# A nanobody against an anti-sigma factor antagonist

A glutamate projects from a helix of the target, an anti-sigma factor antagonist from Streptosporangiaceae, bringing a negative charge to an otherwise largely hydrophobic site. What should a nanobody place around it?

Target sequence: MRHQHLPGLSLIALAGEIDRTTSAQLADYVARVRRAGDHVVFDLTELRFLDSSGLRVLLMCAQACAAEGVQVHLAGARAAPARLLTTTGLGGHLPVHAEVEQAITAAVTQGG

Starting nanobody: QVQLVESGGGLVQAGGSLRLSCAASGYTFSNEIMGWFRQAPGKEREGVAAMLSKSSVILYADSVKGRFTISRDKGKNTVYLQMDSLKPEDTATYYCAAFRFVTAGDSGEHWGQGTQVTVSS

Every structure here is computed, and the effect of each replacement is inferred from those models rather than measured. Numbering runs sequentially along each chain, not by an antibody scheme. Each variant is compared with the parent, the leading design at that point.

## The helix and the neighboring strands

What happens when the binder's Ser55 changes to Leu and Gly105 to Asp?

Prediction: affinity falls. Ser55, in CDR2, hydrogen-bonds to that glutamate, the target's Glu101, whereas leucine only rests against it. Asp105 in CDR3 gains a backbone hydrogen bond to target Arg2. Losing the hydroxyl beside a carboxylate is a plausible cause, though the replacements are not separated.

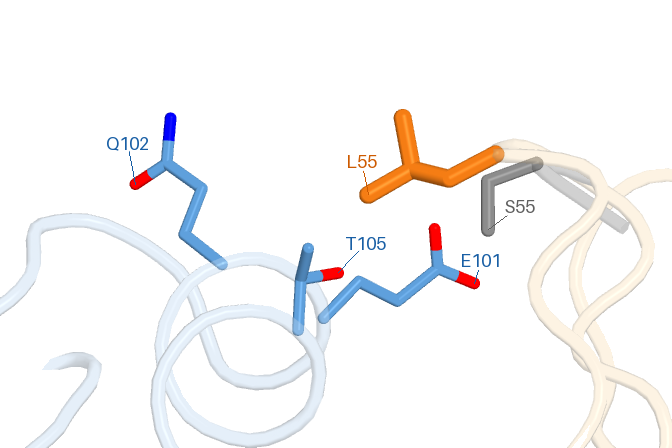
Ser55 to Leu, with the old side chain gray, the new one orange, and target Glu101, Gln102 and Thr105 blue. Throughout, dashed lines are the polar contacts of just the one model drawn; the text goes by what most predictions agree on, which may be fewer bonds.

How does the binder fare with Lys54 to Gly and Phe99 to Leu?

Prediction: a loss. In the parent, Lys54 of CDR2 grazes target Glu101 and Phe99 of CDR3 lies against target Gln4. The variant cannot be placed reliably, so its contacts offer no explanation.

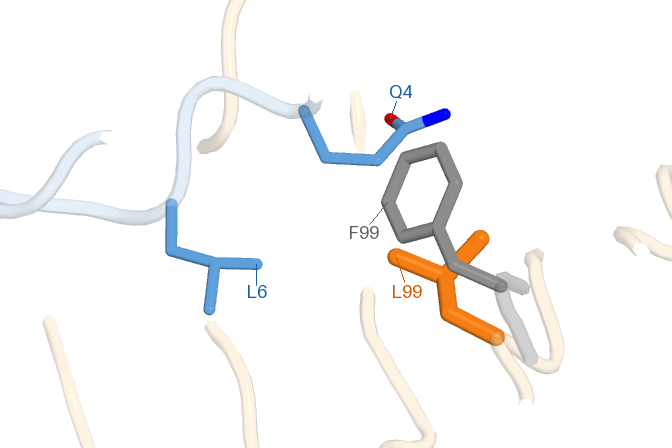
Phe99 to Leu, with target Gln4 and Leu6.

What about Ile33 to Val together with Phe101 to Val?

Prediction: affinity holds about level. In CDR1, Val33 hardly reaches target Leu6, which isoleucine covers. In CDR3, Val101 keeps target Val100 but lets go of Glu101. New contacts, including binder Phe99 against target Leu6, may compensate.

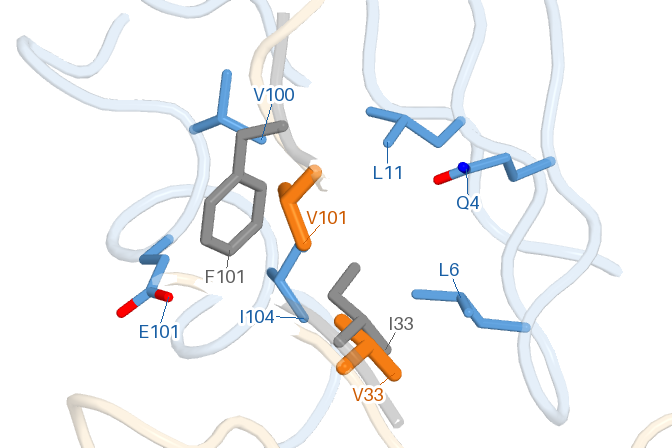
Phe101 to Val and Ile33 to Val, with target Gln4, Leu6, Leu11, Val100, Glu101 and Ile104.

Does it matter if CDR3 takes Val102 to Arg and Ala104 to Ser?

Prediction: no appreciable change. Valine sits against target Thr45 and Glu46, while arginine only brushes Arg2, Asp43 and Glu46. Ser104 turns a faint touch on target Glu46 into a backbone hydrogen bond, perhaps balancing the lost packing.

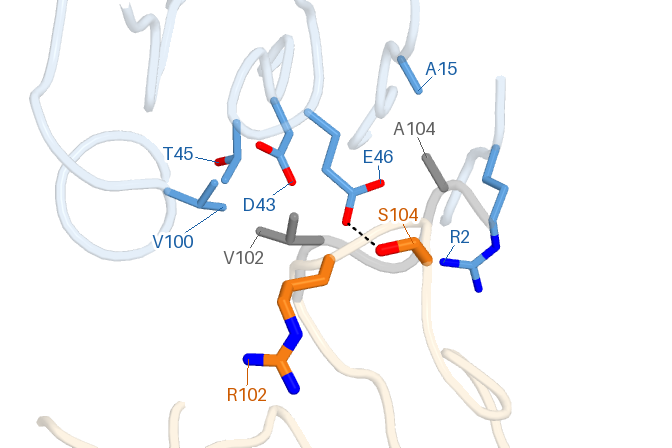
Val102 to Arg and Ala104 to Ser, with target Arg2, Asp43, Thr45 and Glu46.

And if the same loop takes Phe99 to Ser and Val102 to Thr?

Prediction: a loss of affinity. Hydroxyl-bearing side chains replace hydrophobic ones that meet target Gln4 and the Thr45–Glu46 pair, respectively. No dependable pose emerges, leaving the cause open.

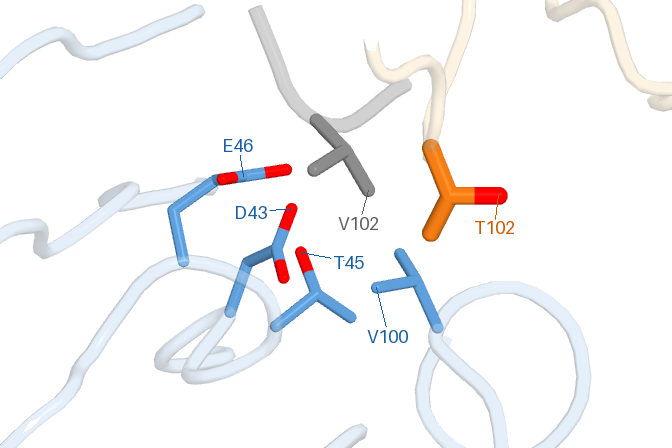
Val102 to Thr, with target Asp43, Thr45, Glu46 and Val100.

## CDR2 on the helix, CDR3 beside it

What does Leu59 to Ser do in CDR2?

Prediction: affinity drops. Leucine bridges the target's loop residue Pro7 and its helix residues Ile104 and Val108, while serine finds no lasting partner. The hydrogen bonds from binder Ser55 to target Glu101 also vanish, suggesting that this hydrophobic anchor positions the rest of CDR2.

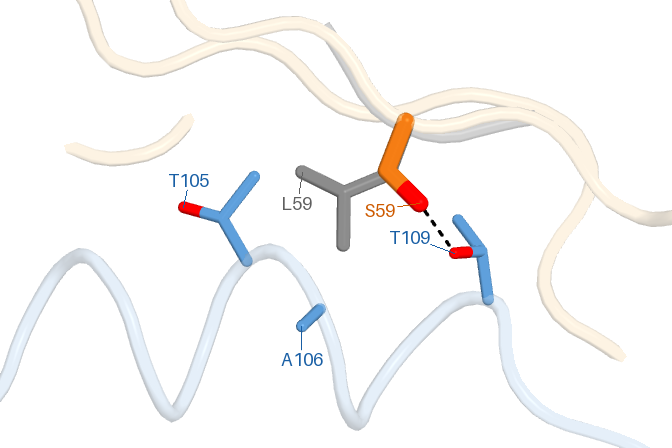
Leu59 to Ser, with the old binder laid onto the new pose, near target Thr105, Ala106 and Thr109.

What comes of Val102 to Leu in CDR3?

Prediction: essentially a tie. Leucine keeps target Thr45 and gives up Glu46, so the extra carbon apparently finds nothing more to cover in this pose.

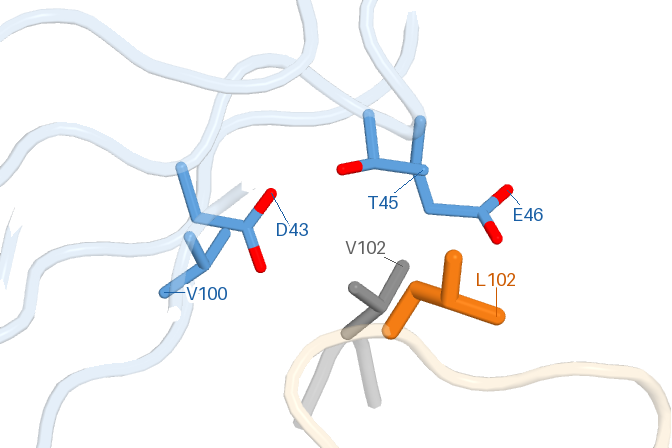
Val102 to Leu, with target Asp43, Thr45, Glu46 and Val100.

How does CDR2 respond to Val57 to Thr?

Prediction: a gain. Valine simply leans on the target's Thr105. Threonine, nearly the same shape, keeps that contact, adds a hydrogen bond to it and also reaches target Val108. Supplying a polar partner without sacrificing fit probably explains the result. The Thr57 variant becomes the parent.

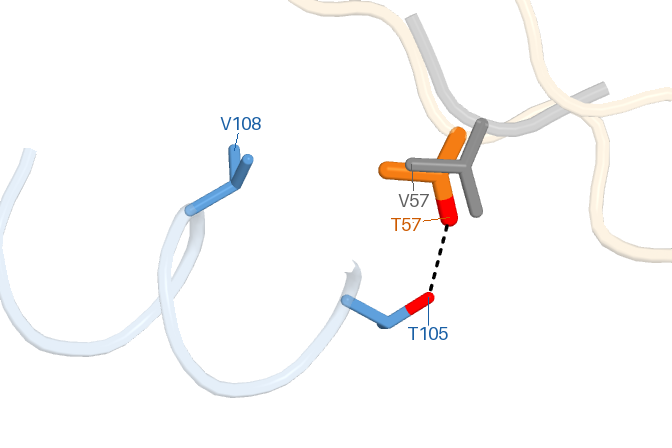
Val57 to Thr, with target Thr105 and Val108.

What follows from Leu52 to Phe, also in CDR2?

Prediction: affinity falls. Both side chains meet target Glu101 and Ile104, but neighboring contacts disappear: binder Ala50 leaves target Pro7, binder Thr57 leaves target Val108, and binder Phe101 leaves target Glu101. The bulkier ring may prop the surfaces apart.

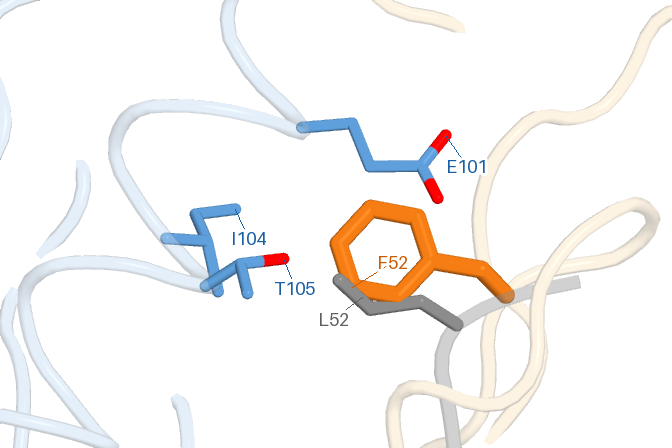
Leu52 to Phe, with target Glu101, Ile104 and Thr105.

## CDR3 and the strands

What does the binder's Val102 to Arg do by itself?

Prediction: little difference. Arginine trades valine's packing against target Thr45 and Glu46 for glancing contact with Asp43 and Glu46. Those carboxylates are near, yet no salt bridge forms.

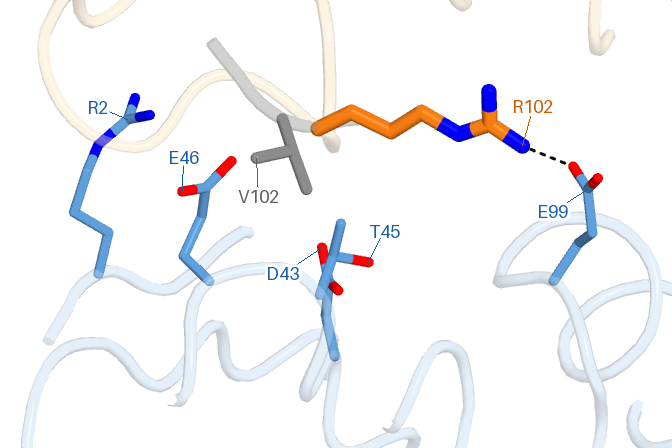
Val102 to Arg, with target Arg2, Asp43, Thr45 and Glu46.

And Val102 to Gln?

Prediction: affinity stays much the same. Glutamine merely skims target Asp43 and Thr45. In this pose the position seems to contribute little, since hydrophobic, charged and neutral polar side chains all fare alike.

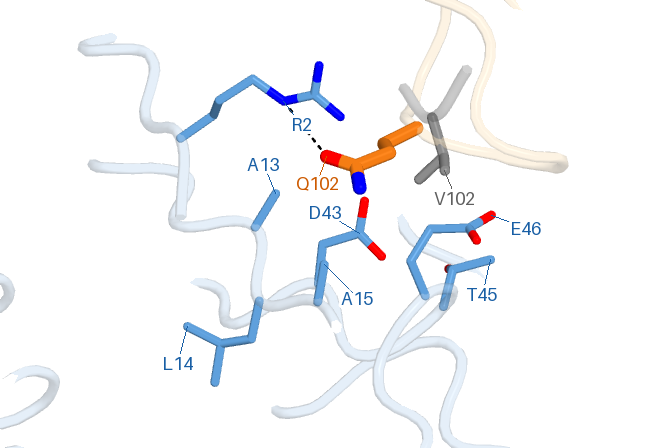
Val102 to Gln, with target Ala13, Asp43, Thr45 and Glu46.

What is the effect of the binder's Phe101 to Leu?

Prediction: affinity rises. Leucine retains the ring's contacts with target Val100, Glu101 and Ile104, and adds Leu11 on a strand. Binder Arg100 gains a backbone hydrogen bond to target Gln4, and binder Leu59 reaches target Leu6. A smaller side chain that still spans the patch may let CDR3 settle against the strands. Leu101 joins Thr57 in the parent.

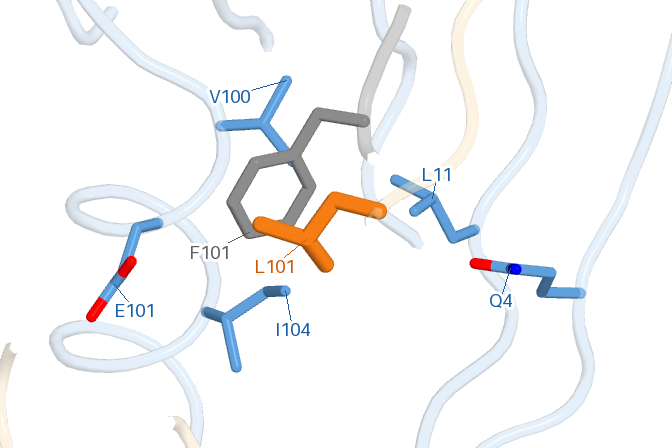
Phe101 to Leu, with target Gln4, Leu11, Val100, Glu101 and Ile104.

What happens with Phe99 to Leu and Val102 to Leu in this parent?

Prediction: a gain in affinity. Binder Val102 now lies on the target's strands, against Gln4, Leu11 and Ala13, with a backbone hydrogen bond to Gln4. Leucine extends the packing to Arg2 and His3, and that hydrogen bond shifts to Arg2. Meanwhile binder Leu99 gives up phenylalanine's contact with target Leu6 and only brushes Gln4.

Earlier, Leu102 makes no difference and Leu99 belongs to a predicted loss, so context appears to matter. The contacts point toward Leu102, but neither replacement is tested alone in this parent. Both are carried forward.

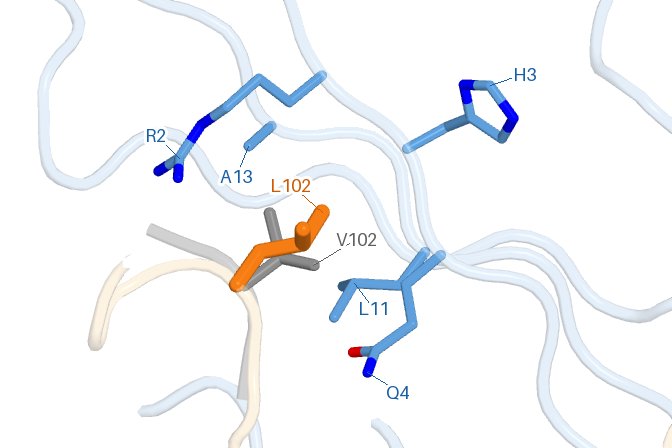
Val102 to Leu, with target Arg2, His3, Gln4, Leu11 and Ala13.

## Around the edges of the site

What of the binder's Lys54 to Arg with Arg100 to Asn?

Prediction: neither gain nor loss. Arg54 rests against target Glu101 as lysine does, and Asn100 keeps the backbone hydrogen bond to target Gln4. Binder Glu32 comes near the like-charged target Glu101, without an evident net cost.

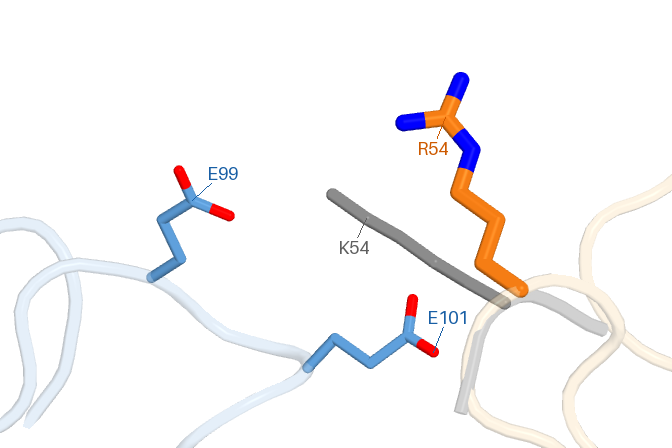
Lys54 to Arg, with target Glu99 and Glu101.

How do Ala50 to Tyr and Asp106 to Gln affect the binder?

Prediction: a large loss. Ala50 in CDR2 fits against target Pro7, whereas Asp106 in CDR3 has no regular partner. Tyrosine may be too big for the space beside the proline, but the paired replacements and an uncertain pose keep this a conjecture.

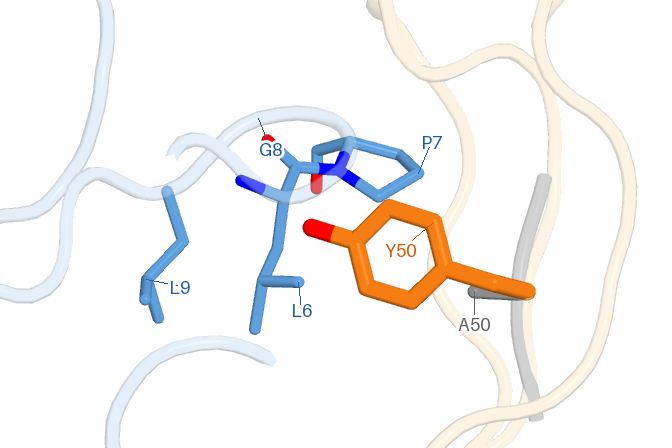
Ala50 to Tyr, with the variant laid onto the earlier design's pose, near target Leu6, Pro7, Gly8 and Leu9.

What does Arg100 to Asn do alone in CDR3?

Prediction: affinity is about unchanged. The hydrogen bond to target Gln4 persists. It uses the backbone, which presumably explains why either side chain serves.

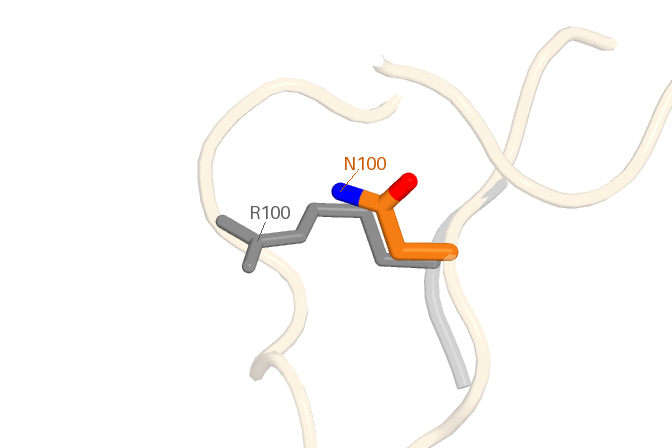
Arg100 to Asn, with no target residue close enough to draw.

What about Thr28 to Ile in CDR1?

Prediction: no real shift. Neither side chain engages the target consistently, so the added hydrophobic surface seems to go unused.

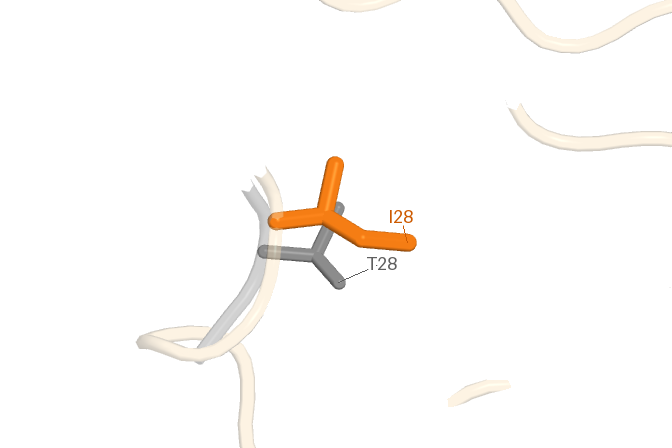
Thr28 to Ile, with no target residue near enough to show.

## The assembled interface

The best design carries Val57 to Thr, Phe99 to Leu, Phe101 to Leu and Val102 to Leu. Its predicted affinity is far above that of the starting nanobody, and its interface is modelled with confidence.

Final nanobody: QVQLVESGGGLVQAGGSLRLSCAASGYTFSNEIMGWFRQAPGKEREGVAAMLSKSSTILYADSVKGRFTISRDKGKNTVYLQMDSLKPEDTATYYCAALRLLTAGDSGEHWGQGTQVTVSS

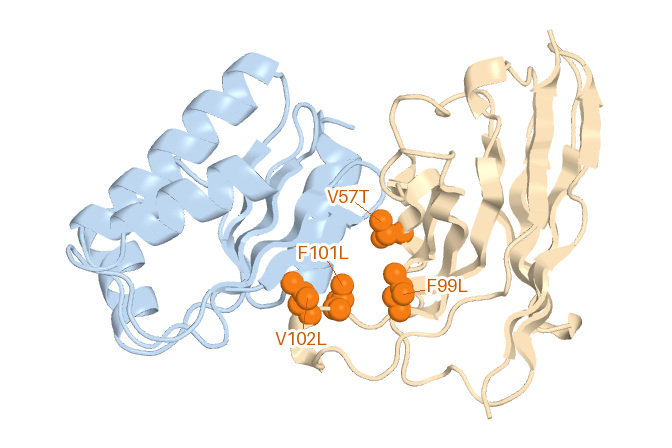
The whole final complex, with the target pale blue, the binder pale orange and the side chains that differ from the start as orange spheres.

So what does this target want? On its helix, the predictions favor small hydroxyl-bearing partners: binder Ser55 for target Glu101 and binder Thr57 for target Thr105. Beside them they favor aliphatic packing, with binder Leu52 against target Ile104 and binder Leu59 across target Leu6, Pro7, Ile104 and Val108. Binder Ile33 and Ala50 also cover target Leu6 and Pro7, and framework Glu44 forms an untested salt bridge with target Arg35.

Along the strands, the models favor CDR3 backbone hydrogen bonds to target Arg2 and Gln4, with binder Leu102 reaching Leu11 and Ala13. They prefer leucine to phenylalanine at binder position 101, although its own contacts are not steady in the final model.

The predictions argue against serine at binder position 59 and an aromatic ring at 52. More tentatively, because the evidence comes from paired replacements, they also disfavor bulk at 50 and the loss of the hydroxyl at 55.